# A nanobody interface on RB1-inducible coiled-coil protein 1

## The starting interface

The starting design is a nanobody that rests all three of its CDR loops, and part of its framework, against RB1-inducible coiled-coil protein 1 from Protostomia. The target sequence may represent a single domain. Every structure and outcome described here comes from computation, and no affinity has been measured.

Target sequence: MLYVFLVDTGTMLTFDMNLAMESVSKLQTVISRACHISEDKQVLLISGGESLDPHARVGRYSAGTDTNPIYLFSKTTIEAATPPSPSVHHGSGKDLLTGQ

Starting nanobody: QVQLVESGGGLVQAGGSLRLSCAASGSFSDINIVGWYRQAPGKQRDFLAVIFSNGFAGYADSVKGRFTISRDNAKNTAYLQMNSLKVEDTAVYYCAAVGTNPPDKLYWGQGTQVTVSS

A model of the two together, with the target as the first chain:
């Protein structure tokens, strides 16, 4: 299983391990279908804060295990159907600030 | 030119074992990740297994428990140990690898035939 931790809801998501050989952009498409977060609203990080490059292979980052997952959170926009989440919408990030 | 060379394919009876090798040749940089795939005639290519540079391995459900991926970094080589082979495992087996330079470029071997007879 490829493990992705959705920070917004505190949930561990699992995906097929074949995605380790695919691009990060492909992982973003699969996440979009599973979580209804559009690719352009996804932020993917590993421990230590490095962002995943959409053109890189997922497996490059040696992350996605149950003890070292890929971290995911969504950008927030004004048109979002739900109120801003306190855990995601602190208003401190570049994209998060534009959502406040 | 960068090449991956599969070897170890052949004819084996059902219930038997084979070990496939995937060796990076020539100017191929150190292998970062390696995957094994297979394709039977008229079917889509199936993912089988992947191994990361740190030795973590993942498997497709269809082969979990029967197939083991491993690597020998000193030889820049990966292996697929296939046990309890079934007629349904008959296919051309491909390795795919990403090296450290250039990063993220996926290279494919030419394939090795595995035929499992009853």
């Amino acid at each position: 299983m490829l493990y992705v931790f959705l920070v917004d809801t505190g949930t561990m998501l699992t995906f097929d391990m074949n995605l380790a050989m695919e691009s990060v952009s492909k992982l973003q498409t699969v996440i979009s279908r599973a979580c209804h977060i559009s690719e352009d609203k996804q932020v993917l990080l590993i421990s230590g804060g490095e962002s995943l490059d959409p053109h890189a292979r997922v497996g490059r980052y040696s992350a996605g295990t149950d003890t070292n997952p890929i971290y995911l959170f969504s950008k927030t926009t004004i048109e979002a159907a739900t109120p801003p989440s306190p855990s995601v919408h602190h208003g401190s990030g570049k994209d998060l600030l534009t959502g406040q | 030119q960068v090449q991956l060379v599969e070897s170890g394919g052949g004819l084996v009876q059902a219930g038997g074992s084979l070990r496939l090798s995937c060796a990076a040749s020539g100017s191929f940089s150190d292998i970062n990740i390696v995957g094994w795939y297979r394709q039977a005639p008229g079917k889509q290519r199936d993912f089988l297994a992947v191994i990361f540079s740190n030795g973590f391995a993942g498997y497709a459900d269809s082969v979990k428990g029967r197939f083991t991926i491993s690597r020998d970094n000193a030889k820049n080589t990966a292996y697929l140990q296939m046990n309890s082979l079934k007629v349904e495992d008959t296919a051309v087996y491909y390795c795919a690898a990403v090296g450290t330079n250039p990063p993220d470029k996926l290279y494919w071997g030419q394939g090795t035939q595995v035929t499992v007879s009853s």

Residues are numbered sequentially along each chain, without an antibody numbering scheme. The binder's framework residue Phe47 and CDR2 residue Val50 cover a largely nonpolar helical patch formed by the target's Met17, Asn18, Ala20 and Met21. Also in CDR2, Phe52 lies against target Met17, Ala20 and Ser62, and Phe56 against target Met17 and Thr65. Ile33 of CDR1 meets the target's Met21 and Gly59.

CDR3 faces a more polar surface. Its Asp104 hydrogen-bonds with target Arg57 and forms a salt bridge with target Arg60, while its Leu106 leans on Arg57. Each design is made from, and compared with, the best one so far, called the reference.

## Contacts near the target's Arg57 and Ser62

Taken together, V34E + L106V appear to disfavor binding strongly in the prediction, and the reference stands. Originally the binder's Val34 only grazes target Met21 and Leu106 rests on target Arg57, but the mutant cannot be placed reliably. A charge near the methionine could be costly, as could the shorter reach of valine at 106, and this design cannot separate the two.

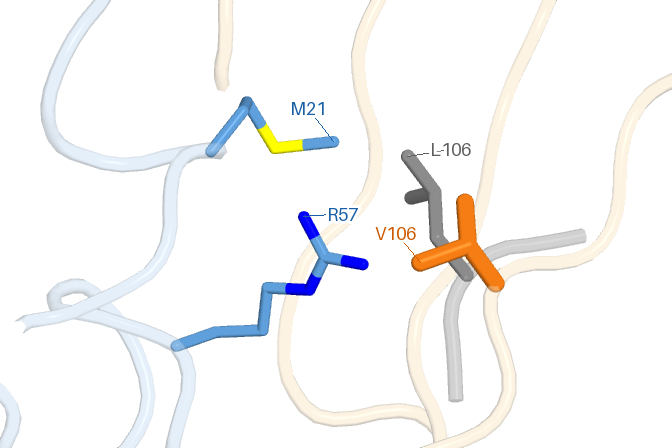
L106V near target Met21 and Arg57, with the variant laid onto the earlier pose; the old side chain is gray, the new one orange and the target's residues blue. Throughout, dashed lines are the polar contacts of just the one model drawn; the text follows the consensus of the predictions, so the two can differ.

With S53T + N54R, predicted affinity falls far below that of the reference, which is kept. Both original CDR2 residues only brush target Ser62, and the mutant has no dependable binding geometry. Such light contacts do not explain the loss, although a long, positive arginine may be hard to fit at position 54.

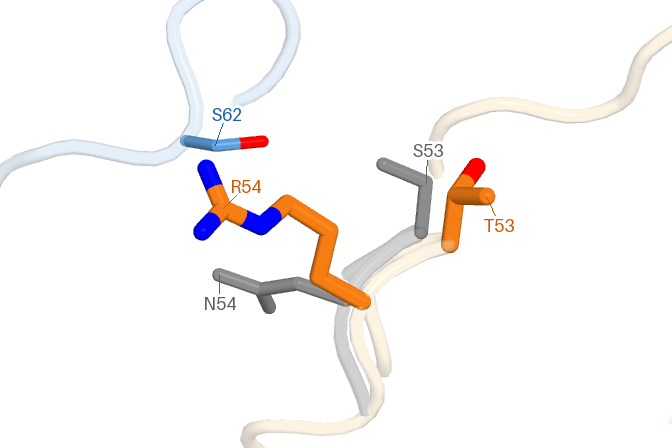
S53T + N54R beside target Ser62, with the variant laid onto the earlier pose.

Compared with the reference, the binder carrying V98D + K105P shows a predicted gain in affinity and becomes the new reference. Val98 scarcely reaches target Arg57, whereas Asp98 lies against it and forms a salt bridge. Pro105 lightly touches the same arginine, replacing a lysine with no steady target contact.

The neighboring contacts shift as well. The binder's Asp104 loses its salt bridge to target Arg60, while Asn32, Ile33 and Phe47 gain contacts with target Arg60, Arg57 and Met21, respectively. Adding an acid and removing a base plausibly suits this positive surface, and proline may stiffen CDR3, but neither mutation can be credited alone.

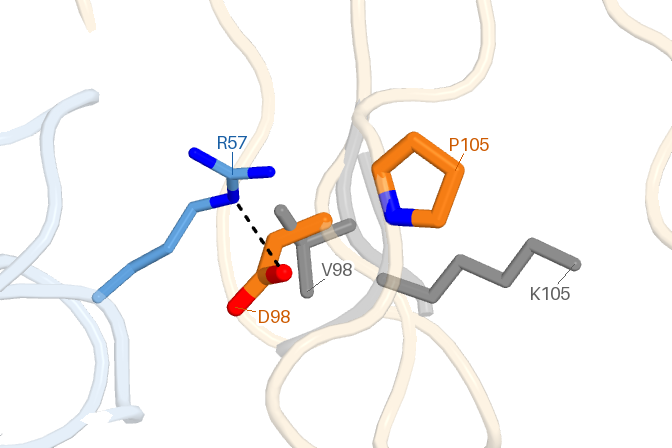
V98D + K105P beside target Arg57.

## The surface from the target's Met17 to Thr65

If F56G is engineered into this binder, the target is predicted to find it a tighter partner, so the mutation is carried forward. Glycine gives up the contact between Phe56 and target Thr65. In exchange, the binder's Phe52 trades target Met17 for Ala63, and its Asn54 settles against target Ser62, hydrogen-bonding to the backbone. Removing the ring, or adding glycine's flexibility, seems to let CDR2 sit better on this target loop.

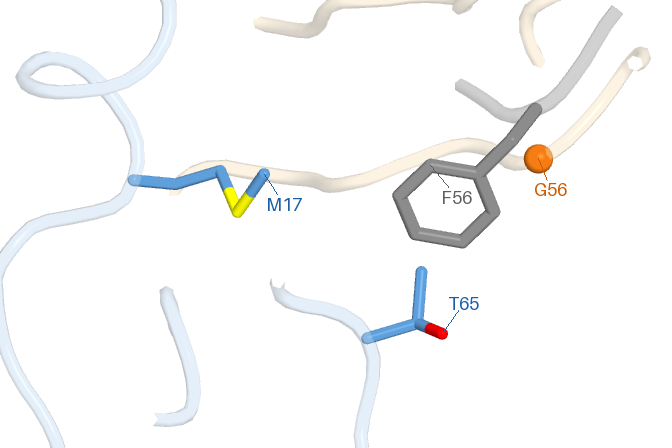
F56G with target Met17 and Thr65.

For I33G + Y59W, the predicted verdict is a large loss, and neither mutation is kept. The binder's Ile33 spans target Met21, Arg57 and Gly59, while its Tyr59 only skims target Met1 and Met17. No reliable complex emerges for the mutant. Stripping a central side chain probably leaves a cavity, though the bulkier tryptophan may contribute.

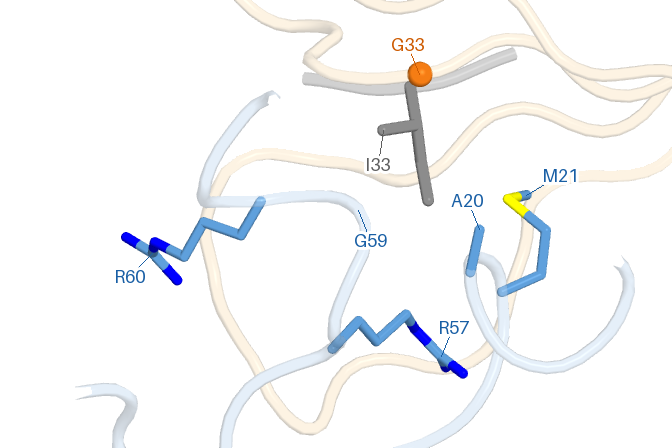
I33G among target Ala20, Met21, Arg57, Gly59 and Arg60.

As a pair, G58L + A96T appear to disfavor binding in the model, leaving the reference in place. The binder's Gly58 hardly meets target Met17, whereas Leu58 reaches target Leu2, Met17 and Thr65. Thr96, like the alanine before it, only grazes target Met21. However, the binder's Tyr37, Phe52 and Asp98 lose their packing against target Met21, Ala20 and Arg60, respectively, which may outweigh the new nonpolar contact.

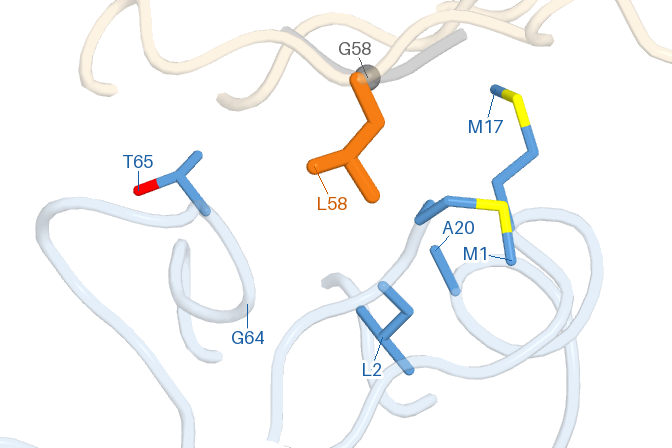
G58L near target Met1, Leu2, Met17, Ala20, Gly64 and Thr65.

After F52W, predicted affinity is greatly diminished relative to the reference, and phenylalanine stays. The binder's Phe52 fits among target Ala20, Gly59, Ser62 and Ala63. Tryptophan gains Met17 and a hydrogen bond to the Gly59 backbone, but leaves both alanines. The binder's Ser53 and Asn54 also lose their hydrogen bonds to target Ser62, and its Ile33 parts from target Arg57. The larger ring apparently disturbs the fit of the surrounding loops.

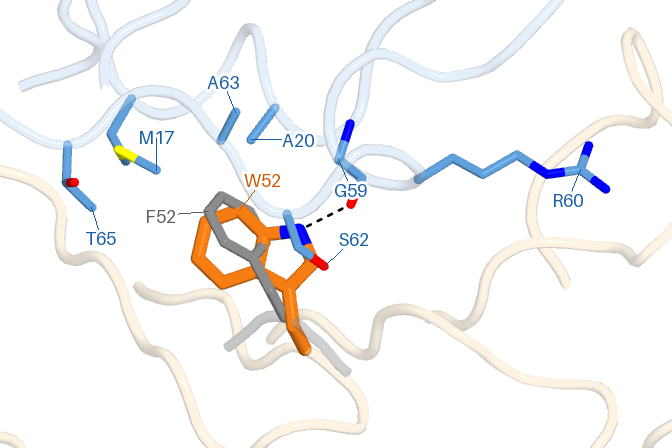
F52W with target residues including Met17, Ala20, Gly59, Ser62 and Ala63.

Relative to the reference, the binder carrying L106F shows a loss of predicted affinity and is set aside. Both leucine and phenylalanine lie against target Met21 and Arg57, so the contacts do not account for the difference. A flat, rigid ring may simply fit this space less well than a branched aliphatic chain.

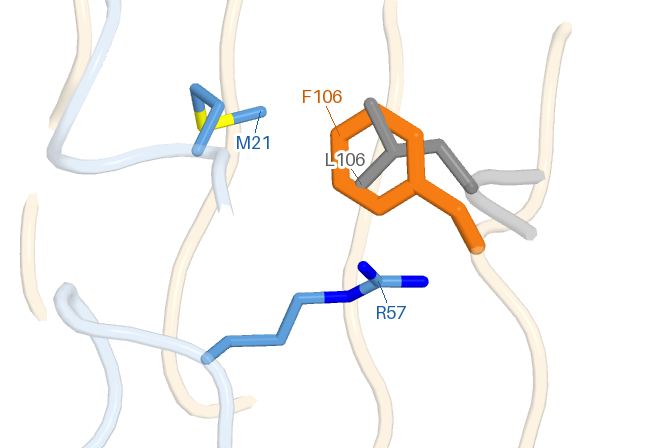
L106F beside target Met21 and Arg57.

With F52R + G58V introduced, the target is expected to find the binder a far looser partner, and the reference is unchanged. The modelled complex becomes too uncertain to read. Arginine puts a charge where the binder's Phe52 covers small target residues such as Ala20 and Ala63, a likely source of trouble. Valine at binder position 58, where glycine only skims target Met17, could share the blame.

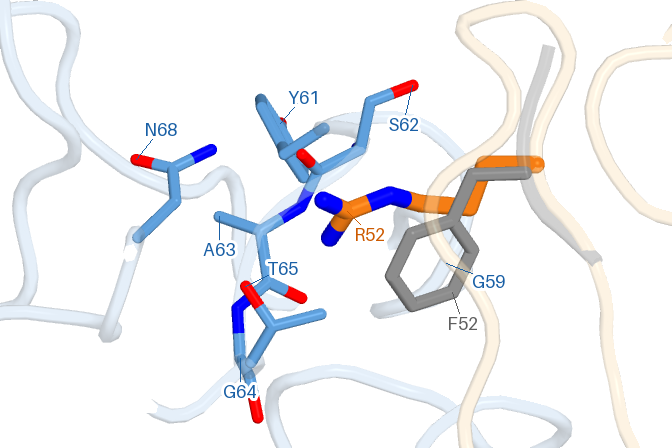
F52R near target Gly59, Ser62, Ala63 and Thr65, with the variant laid onto the earlier pose.

For S53T + N101F, the predicted verdict is neutral, so the reference is retained. Thr53 keeps only a faint contact with target Ser62, to which Ser53 forms a hydrogen bond. Binder position 101 stays at the fringe of target Arg60 with either side chain. The hydrogen bond therefore seems dispensable, and the tolerance of threonine casts suspicion on N54R in the earlier pairing, although the reference has changed since then.

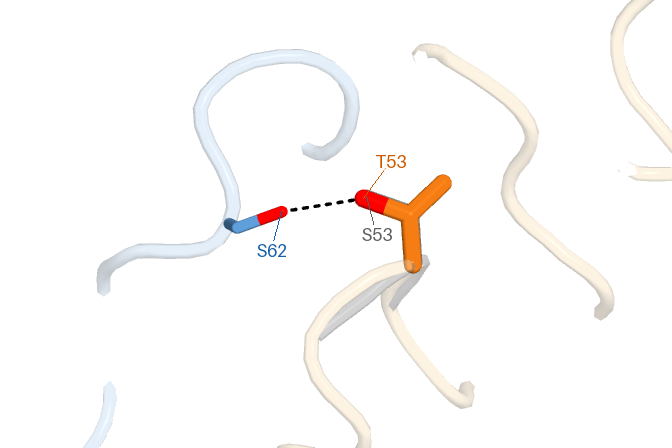
S53T beside target Ser62.

Taken on its own, G58L appears to be binding-neutral in the prediction and is not adopted here. Leucine again extends the interface to target Leu2, Met17 and Thr65. Meanwhile the binder's Val50 loses target Met17 and Met21, and its Tyr37 loses Met21, so the gains and losses may cancel. The comparison also implicates A96T in the earlier decline with G58L + A96T.

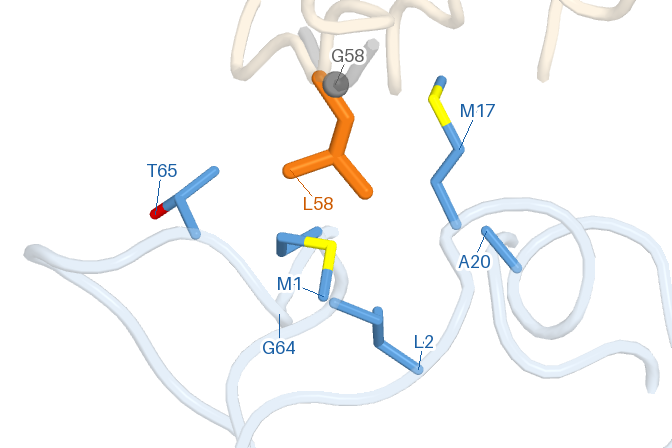
G58L with target Met1, Leu2, Met17, Ala20, Gly64 and Thr65.

With I33V + G58L, predicted affinity improves over the reference, and both mutations are carried forward. The binder's Val33 keeps target Met21 and Gly59 but no longer reaches Arg57. Leu58 makes the same exchange of contacts as it does alone. Because G58L by itself is neutral, the shorter side chain at 33 seems to make the difference, at least alongside Leu58. The contacts do not show why, but valine may ease crowding while still covering the nonpolar patch.

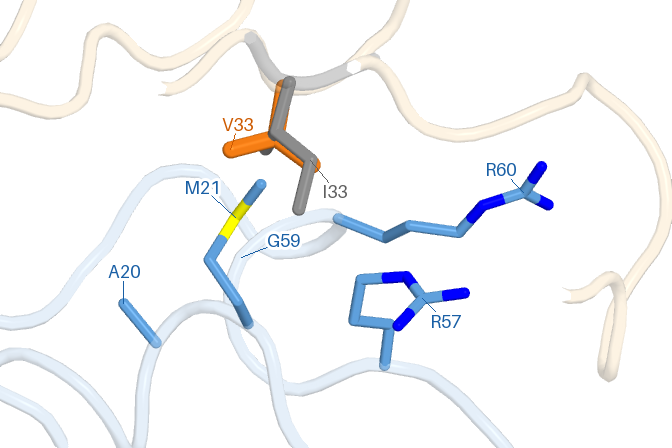
I33V among target Ala20, Met21, Arg57, Gly59 and Arg60.

## The loops around the target's Arg57 and Arg60

Against the new reference, the binder carrying G99D + L106W shows a large predicted loss of affinity and is not kept. Before mutation, the backbone of the binder's Gly99 hydrogen-bonds to target Arg60, and Leu106 lies against target Met21 and Arg57. Afterwards no trustworthy arrangement is found. Tryptophan may worsen the poor fit suggested by phenylalanine at 106, and aspartate may restrict a backbone shape that glycine allows.

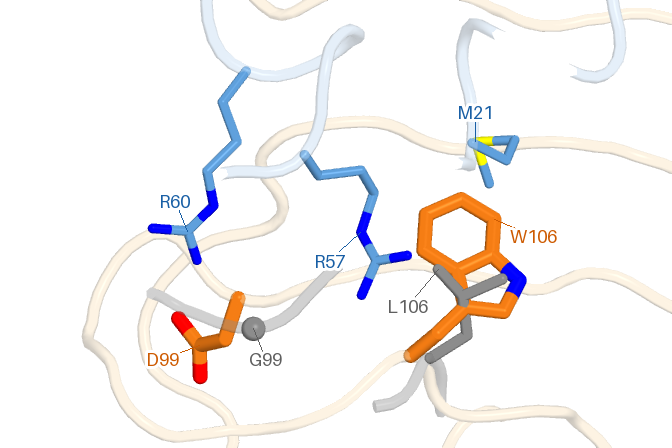
G99D + L106W near target Met21, Arg57 and Arg60, with the variant laid onto the earlier pose.

If G99S + D104W are built in, the target is predicted to find the binder a much looser partner, and the reference holds. Binder positions 99 and 104 originally make backbone hydrogen bonds to target Arg60 and Arg57, respectively, and the mutant has no well-defined placement. Either substitution could reshape CDR3, and tryptophan also removes a negative charge near the arginines. Both designs that replace Gly99 fare badly, but neither isolates it.

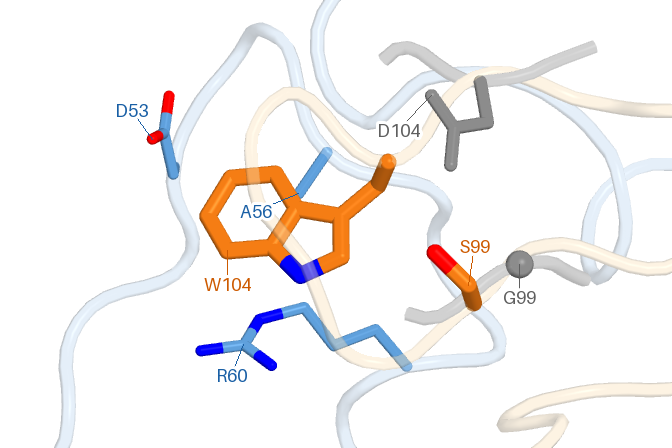
G99S + D104W near target Asp53, Ala56 and Arg60.

For F28I + S53R, the predicted verdict is a gain, and this design becomes the reference. Binder position 28 has no steady target contact before or after, and Arg53 only brushes target Ser62 in place of the serine's hydrogen bond. Target Arg60 also loses its salt bridge with the binder's Asp98 and its hydrogen bond to the Gly99 backbone. These contacts do not explain the improvement, which could come from either mutation or both.

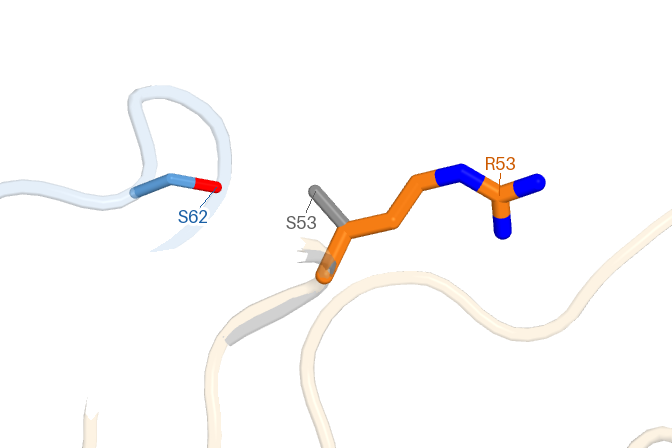
S53R beside target Ser62.

Taken together, N32E + F52V appear to disfavor binding strongly in the model, and both are dropped. The binder's Glu32 forms a salt bridge with target Arg60, which asparagine only grazes. Val52, however, abandons target Ala20, Gly59, Ser62 and Ala63 for Arg60. The binder's Asn54 lets go of target Ser62, and its Val33 shifts from target Gly59 to Arg60. A new charge pair probably cannot replace the seating provided by Phe52, though the mutations are not tested separately.

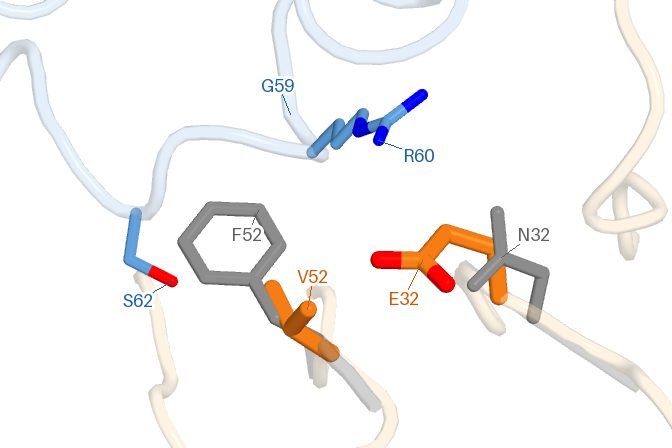
N32E + F52V near target Gly59, Arg60 and Ser62, with the old binder laid onto the new pose.

Under L106D, predicted affinity drops far below that of the reference, so leucine remains. Asp106 forms a salt bridge with target Arg57, but the leucine's packing against Met21 and Arg57 disappears, as does the bridge from the binder's Asp98 to Arg57. The binder thus seems to swap one salt bridge for another while giving up nonpolar cover.

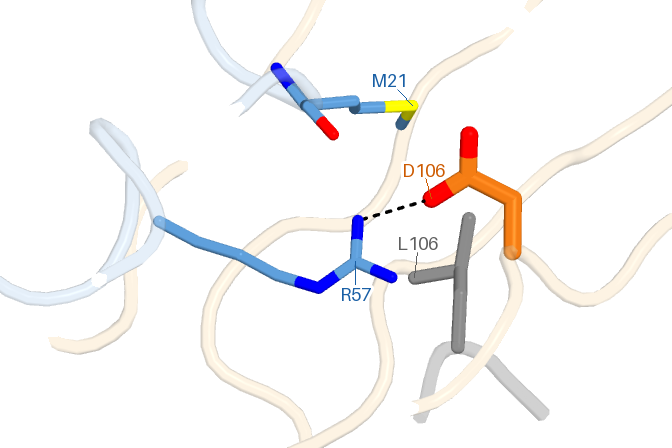
L106D beside target Met21 and Arg57.

Compared with the reference, the binder carrying P102E shows essentially no change in predicted affinity and does not replace it. The binder's Pro102 rests on target Arg60, whereas glutamate finds no steady partner despite its complementary charge. The backbone hydrogen bond to target Arg57 passes from the binder's Asp104 to Pro103, suggesting that this stretch of CDR3 can adjust at little cost.

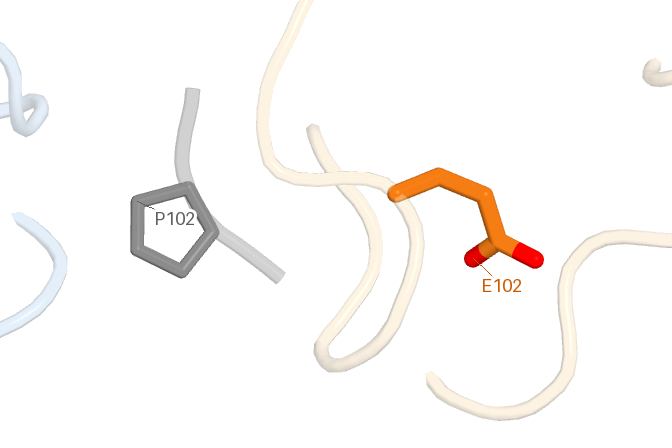
P102E, with the old binder laid onto the new pose and no target residue close enough to be drawn.

If L106S is engineered into this binder, the target is expected to find it a far looser partner, and the reference stays. Serine loses target Met21 and only just reaches Arg57. Since an uncharged polar residue also fares badly here, the loss with aspartate is unlikely to reflect charge alone. Together with phenylalanine, these results suggest that position 106 needs both the nonpolar surface and the shape of leucine.

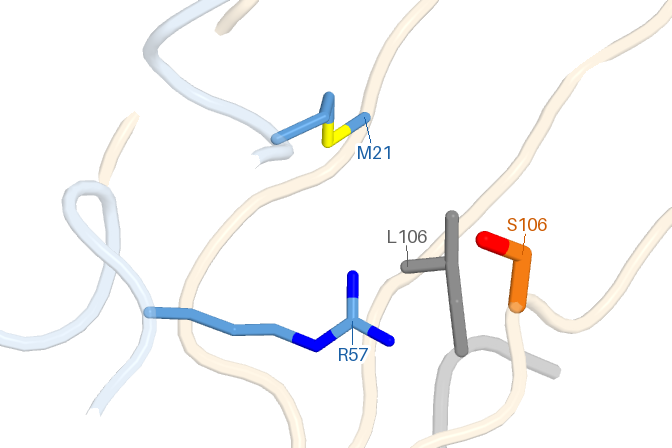
L106S beside target Met21 and Arg57.

## The complete interface

The best design overall carries F28I + I33V + S53R + F56G + G58L + V98D + K105P. It is predicted to bind far better than the starting nanobody, and its interface is modelled with confidence.

Final nanobody: QVQLVESGGGLVQAGGSLRLSCAASGSISDINVVGWYRQAPGKQRDFLAVIFRNGGALYADSVKGRFTISRDNAKNTAYLQMNSLKVEDTAVYYCAADGTNPPDPLYWGQGTQVTVSS

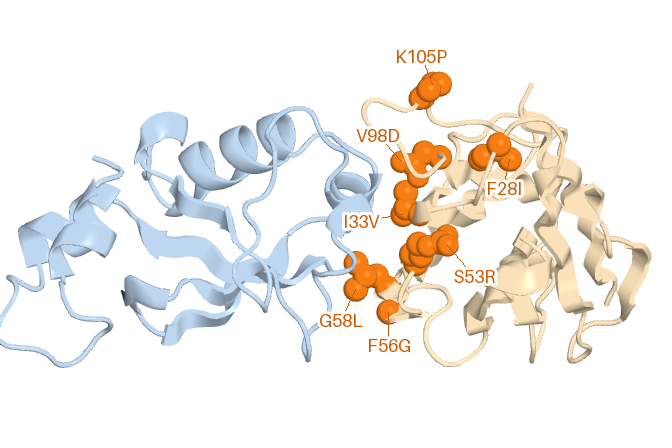
The whole final complex, with the target pale blue, the binder pale orange and the side chains that differ from the start shown as orange spheres.

The predictions favor a closely fitted nonpolar center. The binder's Phe47 covers target Met17, Asn18 and Met21, and Phe52 sits among target Ala20, Gly59, Ser62 and Ala63, where every design with a replacement fares much worse. Binder position 33 favors a compact aliphatic residue against target Met21 and Gly59, with valine preferred alongside Leu58, which itself reaches target Met1, Leu2, Met17 and Thr65. Position 106 favors leucine against target Met21 and Arg57.

Around this center, the predictions favor glycine at binder position 56, with Asn54 hydrogen-bonded to the backbone of target Ser62. Aspartate at 98, introduced together with Pro105, pairs with target Arg57, while the backbones of the binder's Thr100 and Asp104 engage target Arg60 and Arg57. Binder positions 53, 101 and 102 appear more tolerant.

The predictions argue against resizing Phe52, placing aromatic or polar residues at 106, or removing the side chain at 33, and they suggest caution in replacing Gly99. Salt bridges to the target's arginines appear useful only when the nonpolar packing beside them is preserved.